Mutating a minibinder against a C-type lysozyme inhibitor domain protein

The target was a C-type lysozyme inhibitor domain-containing protein from Sphingomonadaceae.

Target sequence: MTQGHSPQDDQAAALANAAPVELPPSVKSSKKYRCKDSSIVSVDFLSDDLSATVTPAGGSPTPLKAAAAGGPFVAEGFAVSGAGTSINITLPGKGAQACKA

Starting binder sequence: SFFDGMSVKEARDEFKNILKNIAGILKNDKKHKKNANILEIAVKKLDKKEDQKVGLRIAVLVSQRLKKERKGLAELIYILVPRFYSKLKAAS

Here is the predicted structure of the unmutated complex.
């Protein structure tokens, strides 16, 4: 009953430790924005300044990437420009809109 | 957003539950049965503070292995890791 890990557990953990699997960056800041159409959109800005996650209220989160630190953060149909209290957000099927935290 | 307003313990329990549900889905997919087993290892590693970063690395590994055929599940795991990691950093 007090046996150690299974061989599969040990092999998987050893593989994960031997492979150069980097932890993704932590969340630097997380803000909820009210956009011009009155919708609420949450944005997590990650600590590498090259990644963000956008989550429309009631919707699924989407990872975004930037080519340069600070944005703009993009994925197919999505964009987040800015990181402060007033930003622009583009969601699929919607144009860019001003959003305030 | 995921884990907002939760303690570290509450976030850990919620994260474990989400990962267990994903592992259950993967167990029924013959192409990903190994990934289900690996993800269960990550779930176990979340139980002790000293193991939690290893658990997160294993979860990221599973996300990378799912990216081609299970993109939605891969993205869900990948998004949850930074949120949980922030809870760990805030608690330390």
């Amino acid at each position: 009953m007090t046996q150690g890990h299974s061989p599969q557990d040990d092999q998987a953990a050893a593989l994960a430790n031997a492979a150069p699997v980097e932890l993704p960056p932590s969340v630097k800041s997380s803000k909820k924005y009210r956009c011009k159409d009155s919708s609420i959109v949450s944005v997590d800005f990650l600590s590498d300044d090259l990644s963000a996650t956008v989550t429309p209220a009631g919707g699924s989160p989407t990872p975004l990437k930037a080519a340069a630190a600070g944005g703009p953060f993009v994925a197919e149909g999505f964009a987040v420009s800015g990181a402060g209290t007033s930003i622009n957000i583009t969601l699929p099927g919607k144009g860019a809109q001003a959003c305030k935290a | 957003s995921f884990f907002d307003g939760m303690s570290v313990k509450e976030a850990r329990d919620e994260f474990k539950n989400i990962l267990k549900n994903i592992a259950g889905i993967l167990k029924n997919d013959k192409k990903h049965k190994k990934n289900a087993n690996i993800l269960e290892i990550a779930v176990k590693k979340l139980d002790k503070k000293e193991d939690q970063k290893v658990g997160l690395r294993i979860a990221v590994l599973v996300s990378q292995r799912l990216k081609k055929e299970r993109k939605g599940l891969a993205e869900l795991i990948y998004i949850l890791v930074p949120r949980f990691y922030s809870k760990l950093k805030a608690a330390s």

Nothing here was measured; every structure and effect on binding is a prediction.

The first design made the mutation F2M, at a binder loop residue that rested against target P61. It was predicted to bind about as well as the starting sequence, which remained the reference, meaning the best design so far. The methionine kept no steady contact with the target, so the original one probably contributed little.

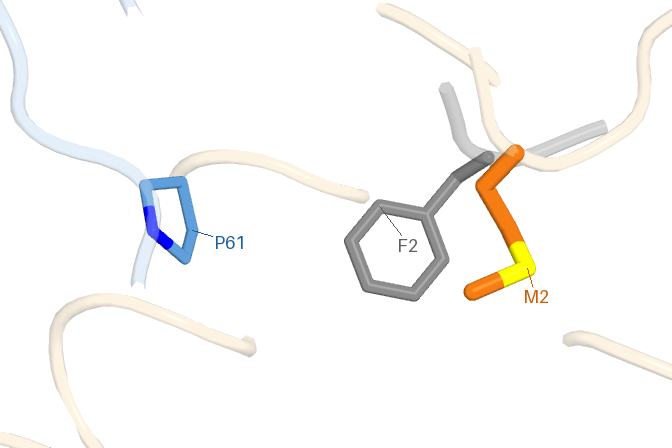
F2M near target P61, with the old side chain in gray, the new one in orange and the target in blue. Here and below, any dashes link polar atoms that lie close in one sampled model; the description keeps to bonds found in a majority of the models.

R83E reversed a charge on binder helix 4, where the arginine formed a salt bridge with target D44 and a hydrogen bond to target S30. Predicted binding showed no clear movement, and the mutation was not kept. The complex could not be modelled reliably, which left this tolerance unexplained.

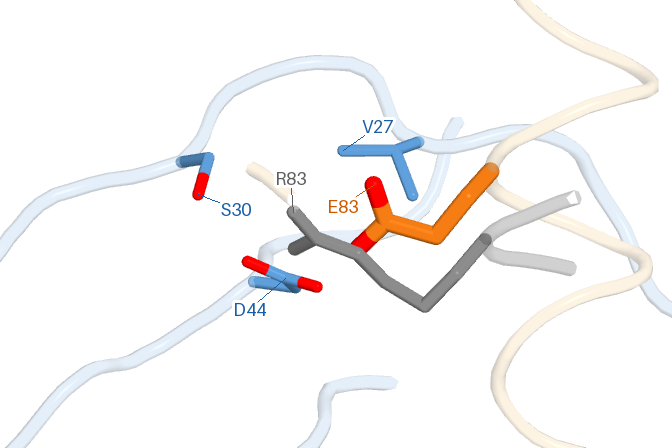
R83E with target V27, S30 and D44.

E75F put an aromatic ring on helix 4 in place of a glutamate that touched target P63. For predicted binding it was neutral, and the reference stood. The binder's placement was too uncertain to tell whether the ring reached the proline.

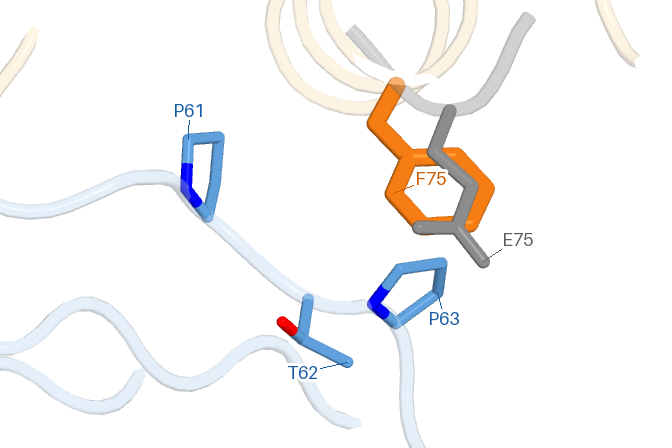
E75F beside target P61, T62 and P63.

V81T added a hydroxyl at a helix 4 position lying against target P24. With it, the binder was expected to track the reference closely, so valine stayed. Threonine, which has much the same shape, still met P24. The binder shifted, gaining contacts with target L15 and L23 and losing others, perhaps an even trade.

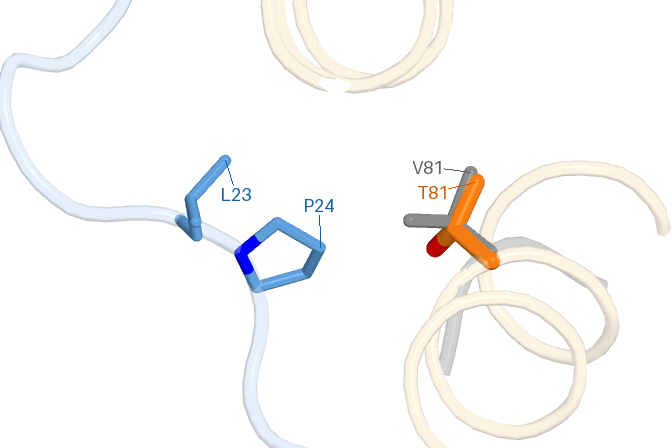
V81T with target L23 and P24.

K45E changed a helix 2 lysine that had no consistent target partner. This design was predicted to be an equally good binder and was set aside. The glutamate touched target A12 but also sat near the negative charge of target D9, and those effects may have cancelled.

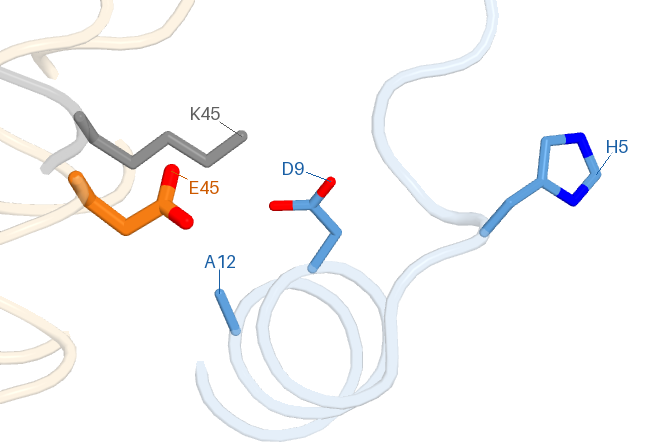
K45E with target H5, D9 and A12.

R57N shortened a helix 3 arginine that hydrogen-bonded to the backbone of target A16, A19 and V21 and lay against target V21 and L23. Predicted binding went down, and the mutation was dropped. No dependable structure emerged, but asparagine was plausibly too short to span those backbone groups.

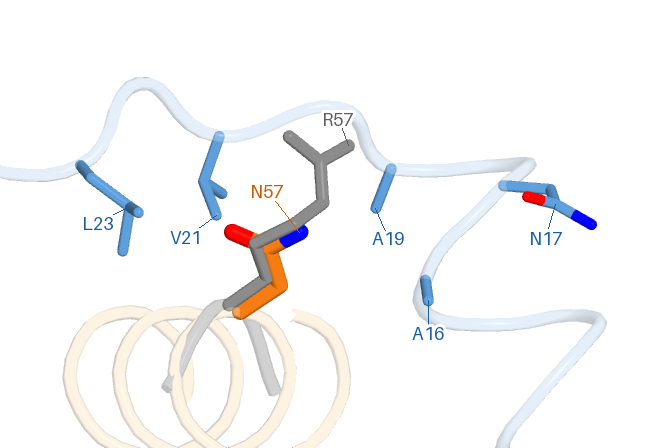
R57N with target A16, N17, A19, V21 and L23.

R57Y replaced the same backbone-binding arginine with a large aromatic residue. The computed effect on binding was detrimental, so arginine stayed. The geometry was again uncertain, but the two substitutions together suggested that neither polarity nor bulk could replace a long, positively charged chain of hydrogen-bond donors.

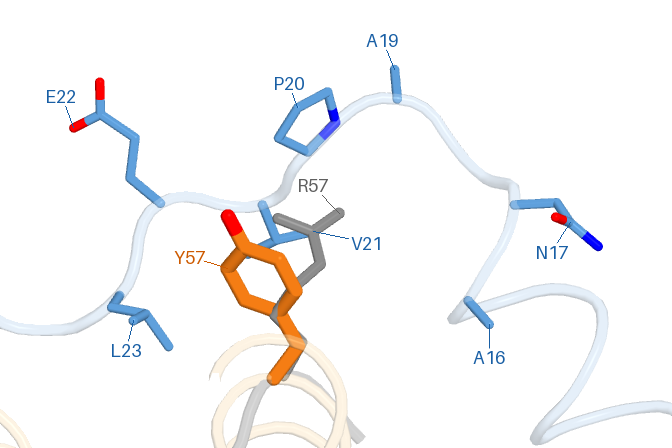
R57Y with target residues including A16, A19, V21 and L23.

E40D trimmed a helix 2 glutamate that made no lasting target contact. The binder carrying it was expected to match the reference, which stayed unchanged. Its placement was unreliable, though a conservative swap outside the contacts would ordinarily do little.

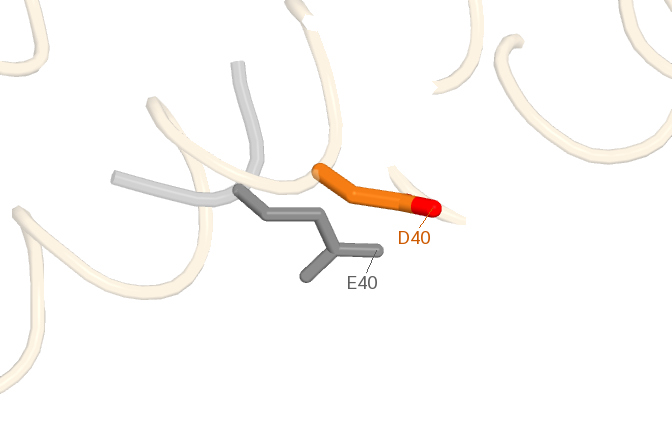
E40D, with no target residue near enough to show.

K89E reversed the charge of a helix 4 lysine that hydrogen-bonded to target S26. This design was predicted to be a far stronger binder and became the reference. The glutamate also bonded to S26, whose hydroxyl can either donate or accept. Elsewhere, binder K53 reached target L23 and binder E75 moved from target P63 to a hydrogen bond with target S60. That rearrangement may have helped, but the contacts did not explain so large a gain.

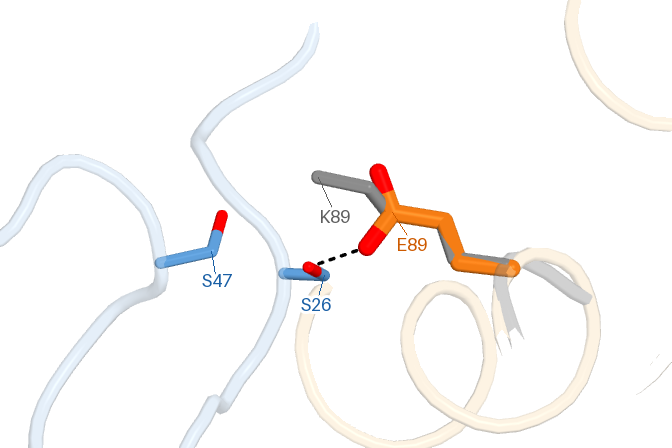
K89E with target S26 and S47, the old binder overlaid on the new pose.

S86I, made on the K89E background, replaced a helix 4 serine that touched target V27 and hydrogen-bonded to its backbone. Predicted binding fell sharply, and serine was retained. The isoleucine leaned on target S26 instead, and the binder shifted, losing contacts with target A12, A16 and L23. A bulky group without a hydroxyl probably could not sit so close to the target backbone.

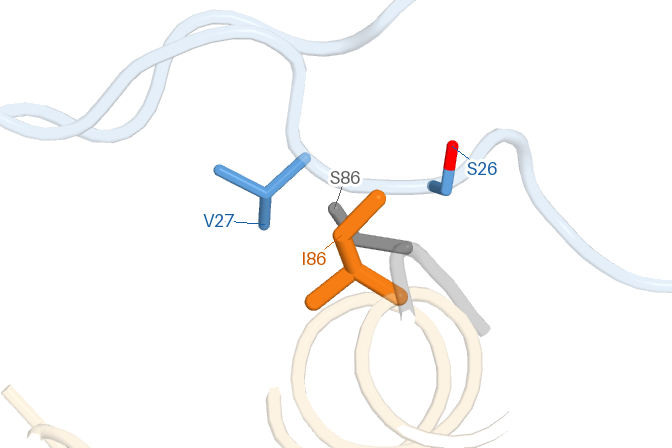
S86I with target S26 and V27.

P82I changed a helix 4 proline that touched target S26 and shared a backbone-to-backbone hydrogen bond with target V27. It was beneficial for predicted binding and joined K89E in the reference. The binder repositioned, with the isoleucine against target P24 and L46 and binder K45 in a salt bridge with target D9. Better coverage of that hydrophobic patch likely outweighed the lost hydrogen bonding.

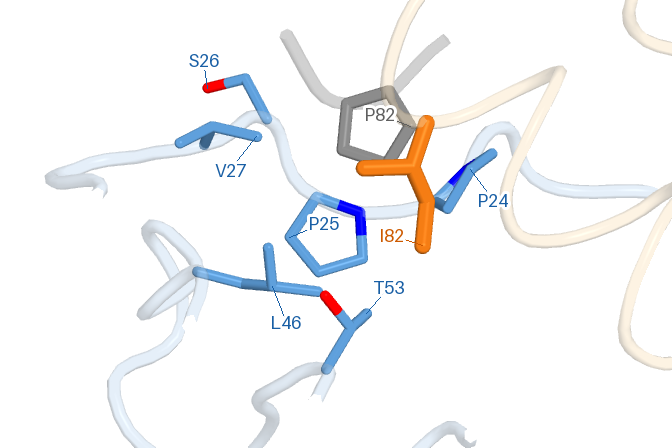
P82I with target residues including P24, S26, V27 and L46.

E89Q removed the charge from the binder glutamate that hydrogen-bonded to target S26. With glutamine there, binding was expected to stay about level, and E89 was kept. The glutamine only grazed S26, which suggested that neither the bond nor the negative charge was essential in this background. The earlier gain may have come mostly from removing lysine.

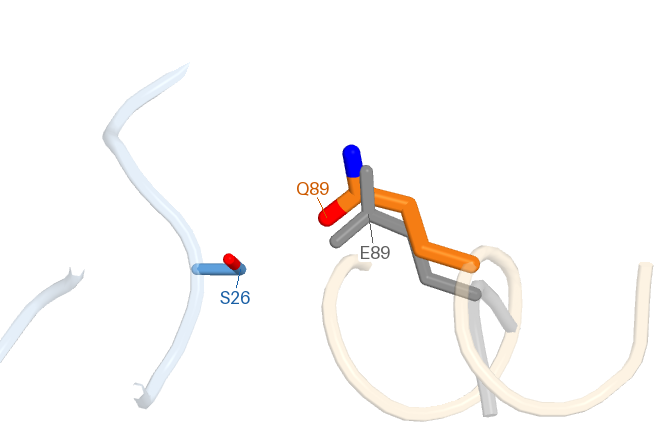
E89Q beside target S26.

K53R exchanged one positive residue for another on helix 3, where the lysine lay against target L23. The variant was predicted to bind as well as the reference and was not adopted. Arginine made only marginal contact with L23, so the lysine's contact was probably worth little.

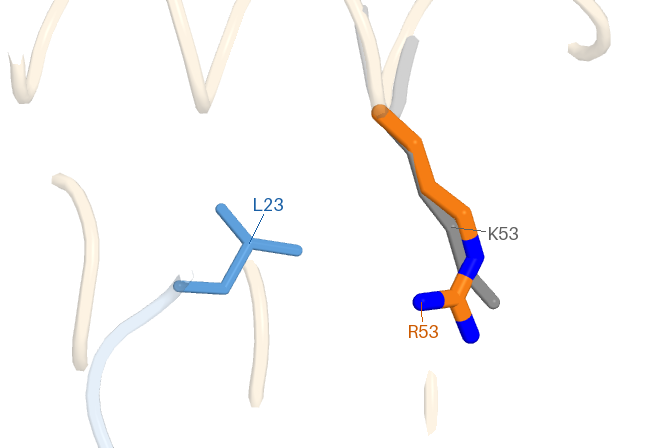
K53R beside target L23.

E75N gave helix 4 a shorter, uncharged residue where glutamate touched target P63. Predicted binding moved upward, and the mutation was carried forward. Asparagine kept that contact, binder Y78 joined it on P63, and the salt bridge from binder K45 to target D9 disappeared. The smaller side chain may have made room for Y78. Charge removal alone was a less convincing reason, since E75F had been neutral, albeit in an earlier background.

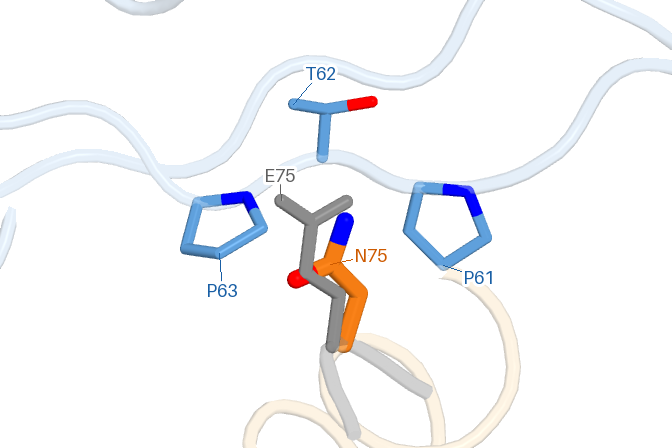
E75N with target P61, T62 and P63.

K34V replaced a helix 2 lysine that just brushed target Q8. As far as computed binding went, it was neutral and was left out. Valine contacted target Q8, Q11 and A12, and binder N37 gained a hydrogen bond to target D9. Extra contacts at this end of the target apparently counted for little.

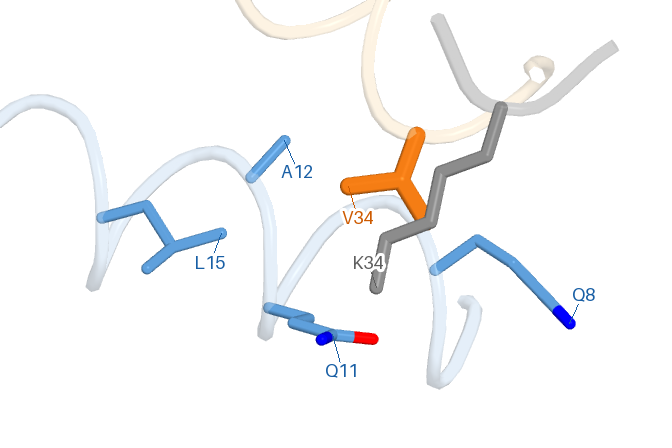
K34V with target Q8, Q11, A12 and L15.

K53E reversed the charge of the helix 3 lysine resting on target L23. With it, the binder was predicted to outbind the reference, and it took over that role. Glutamate still touched L23, while binder R57 and I58 gained contact with target A18 and binder I38 with target A14. Since arginine had been neutral here, charge may have been responsible, although no new salt bridge appeared to explain it.

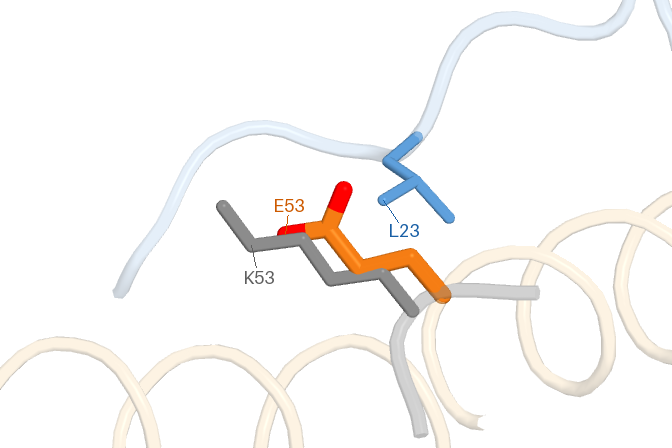
K53E beside target L23.

L56Y placed a phenol ring on helix 3, where leucine met target L23. This design was predicted to be a much weaker binder and was discarded. Tyrosine still reached L23, but neighboring binder R57 lost its contacts with target A18 and V21. The ring or its hydroxyl may have disturbed the fit along this nonpolar stretch.

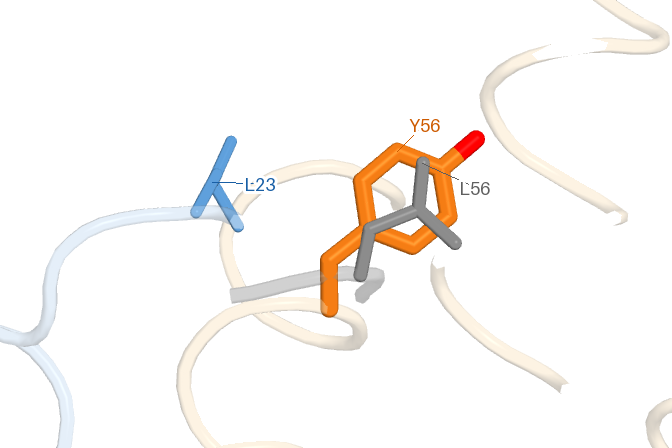
L56Y beside target L23.

L56F, I79V and R83W came together in one design. On helix 3, binder L56 had touched target L23. On helix 4, binder I79 had covered target T53, P61 and T62, and binder R83 had bonded to target S30 and formed a salt bridge with target D44. Predicted binding rose, and all three entered the reference.

The phenylalanine stayed on target L23, the valine met target T53, P61 and P63, and the tryptophan hydrogen-bonded to target D44 while lying against P61. Binder K71 also gained a salt bridge with target E76. No single mutation could be credited, though the result hinted that tyrosine's trouble at position 56 had been its hydroxyl, which is costly to bury unpaired.

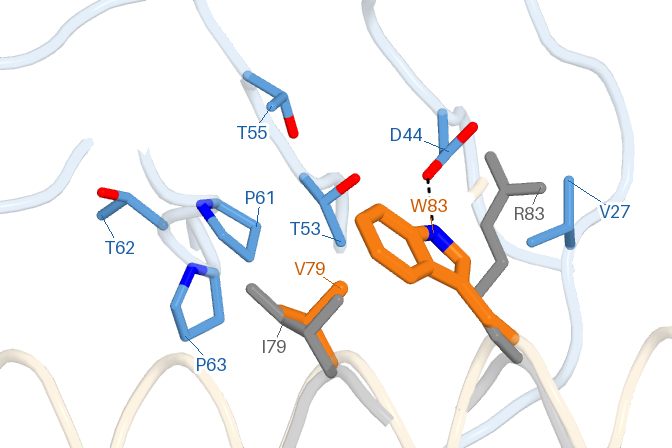
I79V and R83W with target residues including D44, T53, P61 and P63.

That design was the best overall. It carried K53E, L56F, E75N, I79V, P82I, R83W and K89E, had a confidently modelled interface, and was predicted to bind far better than the starting sequence.

Final binder sequence: SFFDGMSVKEARDEFKNILKNIAGILKNDKKHKKNANILEIAVKKLDKKEDQEVGFRIAVLVSQRLKKERKGLANLIYVLVIWFYSKLEAAS

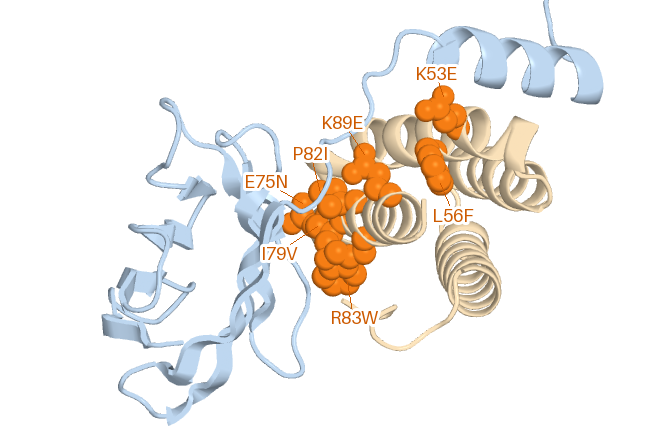
The final complex, with the target in pale blue, the binder in pale orange and the mutated side chains as orange spheres.

Overall, the predictions favored a largely hydrophobic interface carried by binder helices 3 and 4. On helix 3, that meant nonpolar residues at 56, 58, 60 and 61 against target A18, V21 and L23, with glutamate preferred to a positive residue at 53. Arginine was the best residue tried at 57, although by the final model it lay along the target without its original backbone hydrogen bonds.

On helix 4, the predictions favored a small hydrogen-bonding serine at 86 for the backbone of target V27, a branched hydrophobe at 82 for target P24 and L46, and a compact neutral residue at 75 for target P63. Glutamate or glutamine suited position 89, beside target S26. Valine at 79 and tryptophan at 83, around target P61 and D44, were supported only as a set with phenylalanine at 56.

The choices to avoid for predicted binding were isoleucine at binder position 86, tyrosine at 56, asparagine or tyrosine at 57, and lysine at 89. Adding helix 2 contacts with the target's N-terminal region brought no predicted benefit.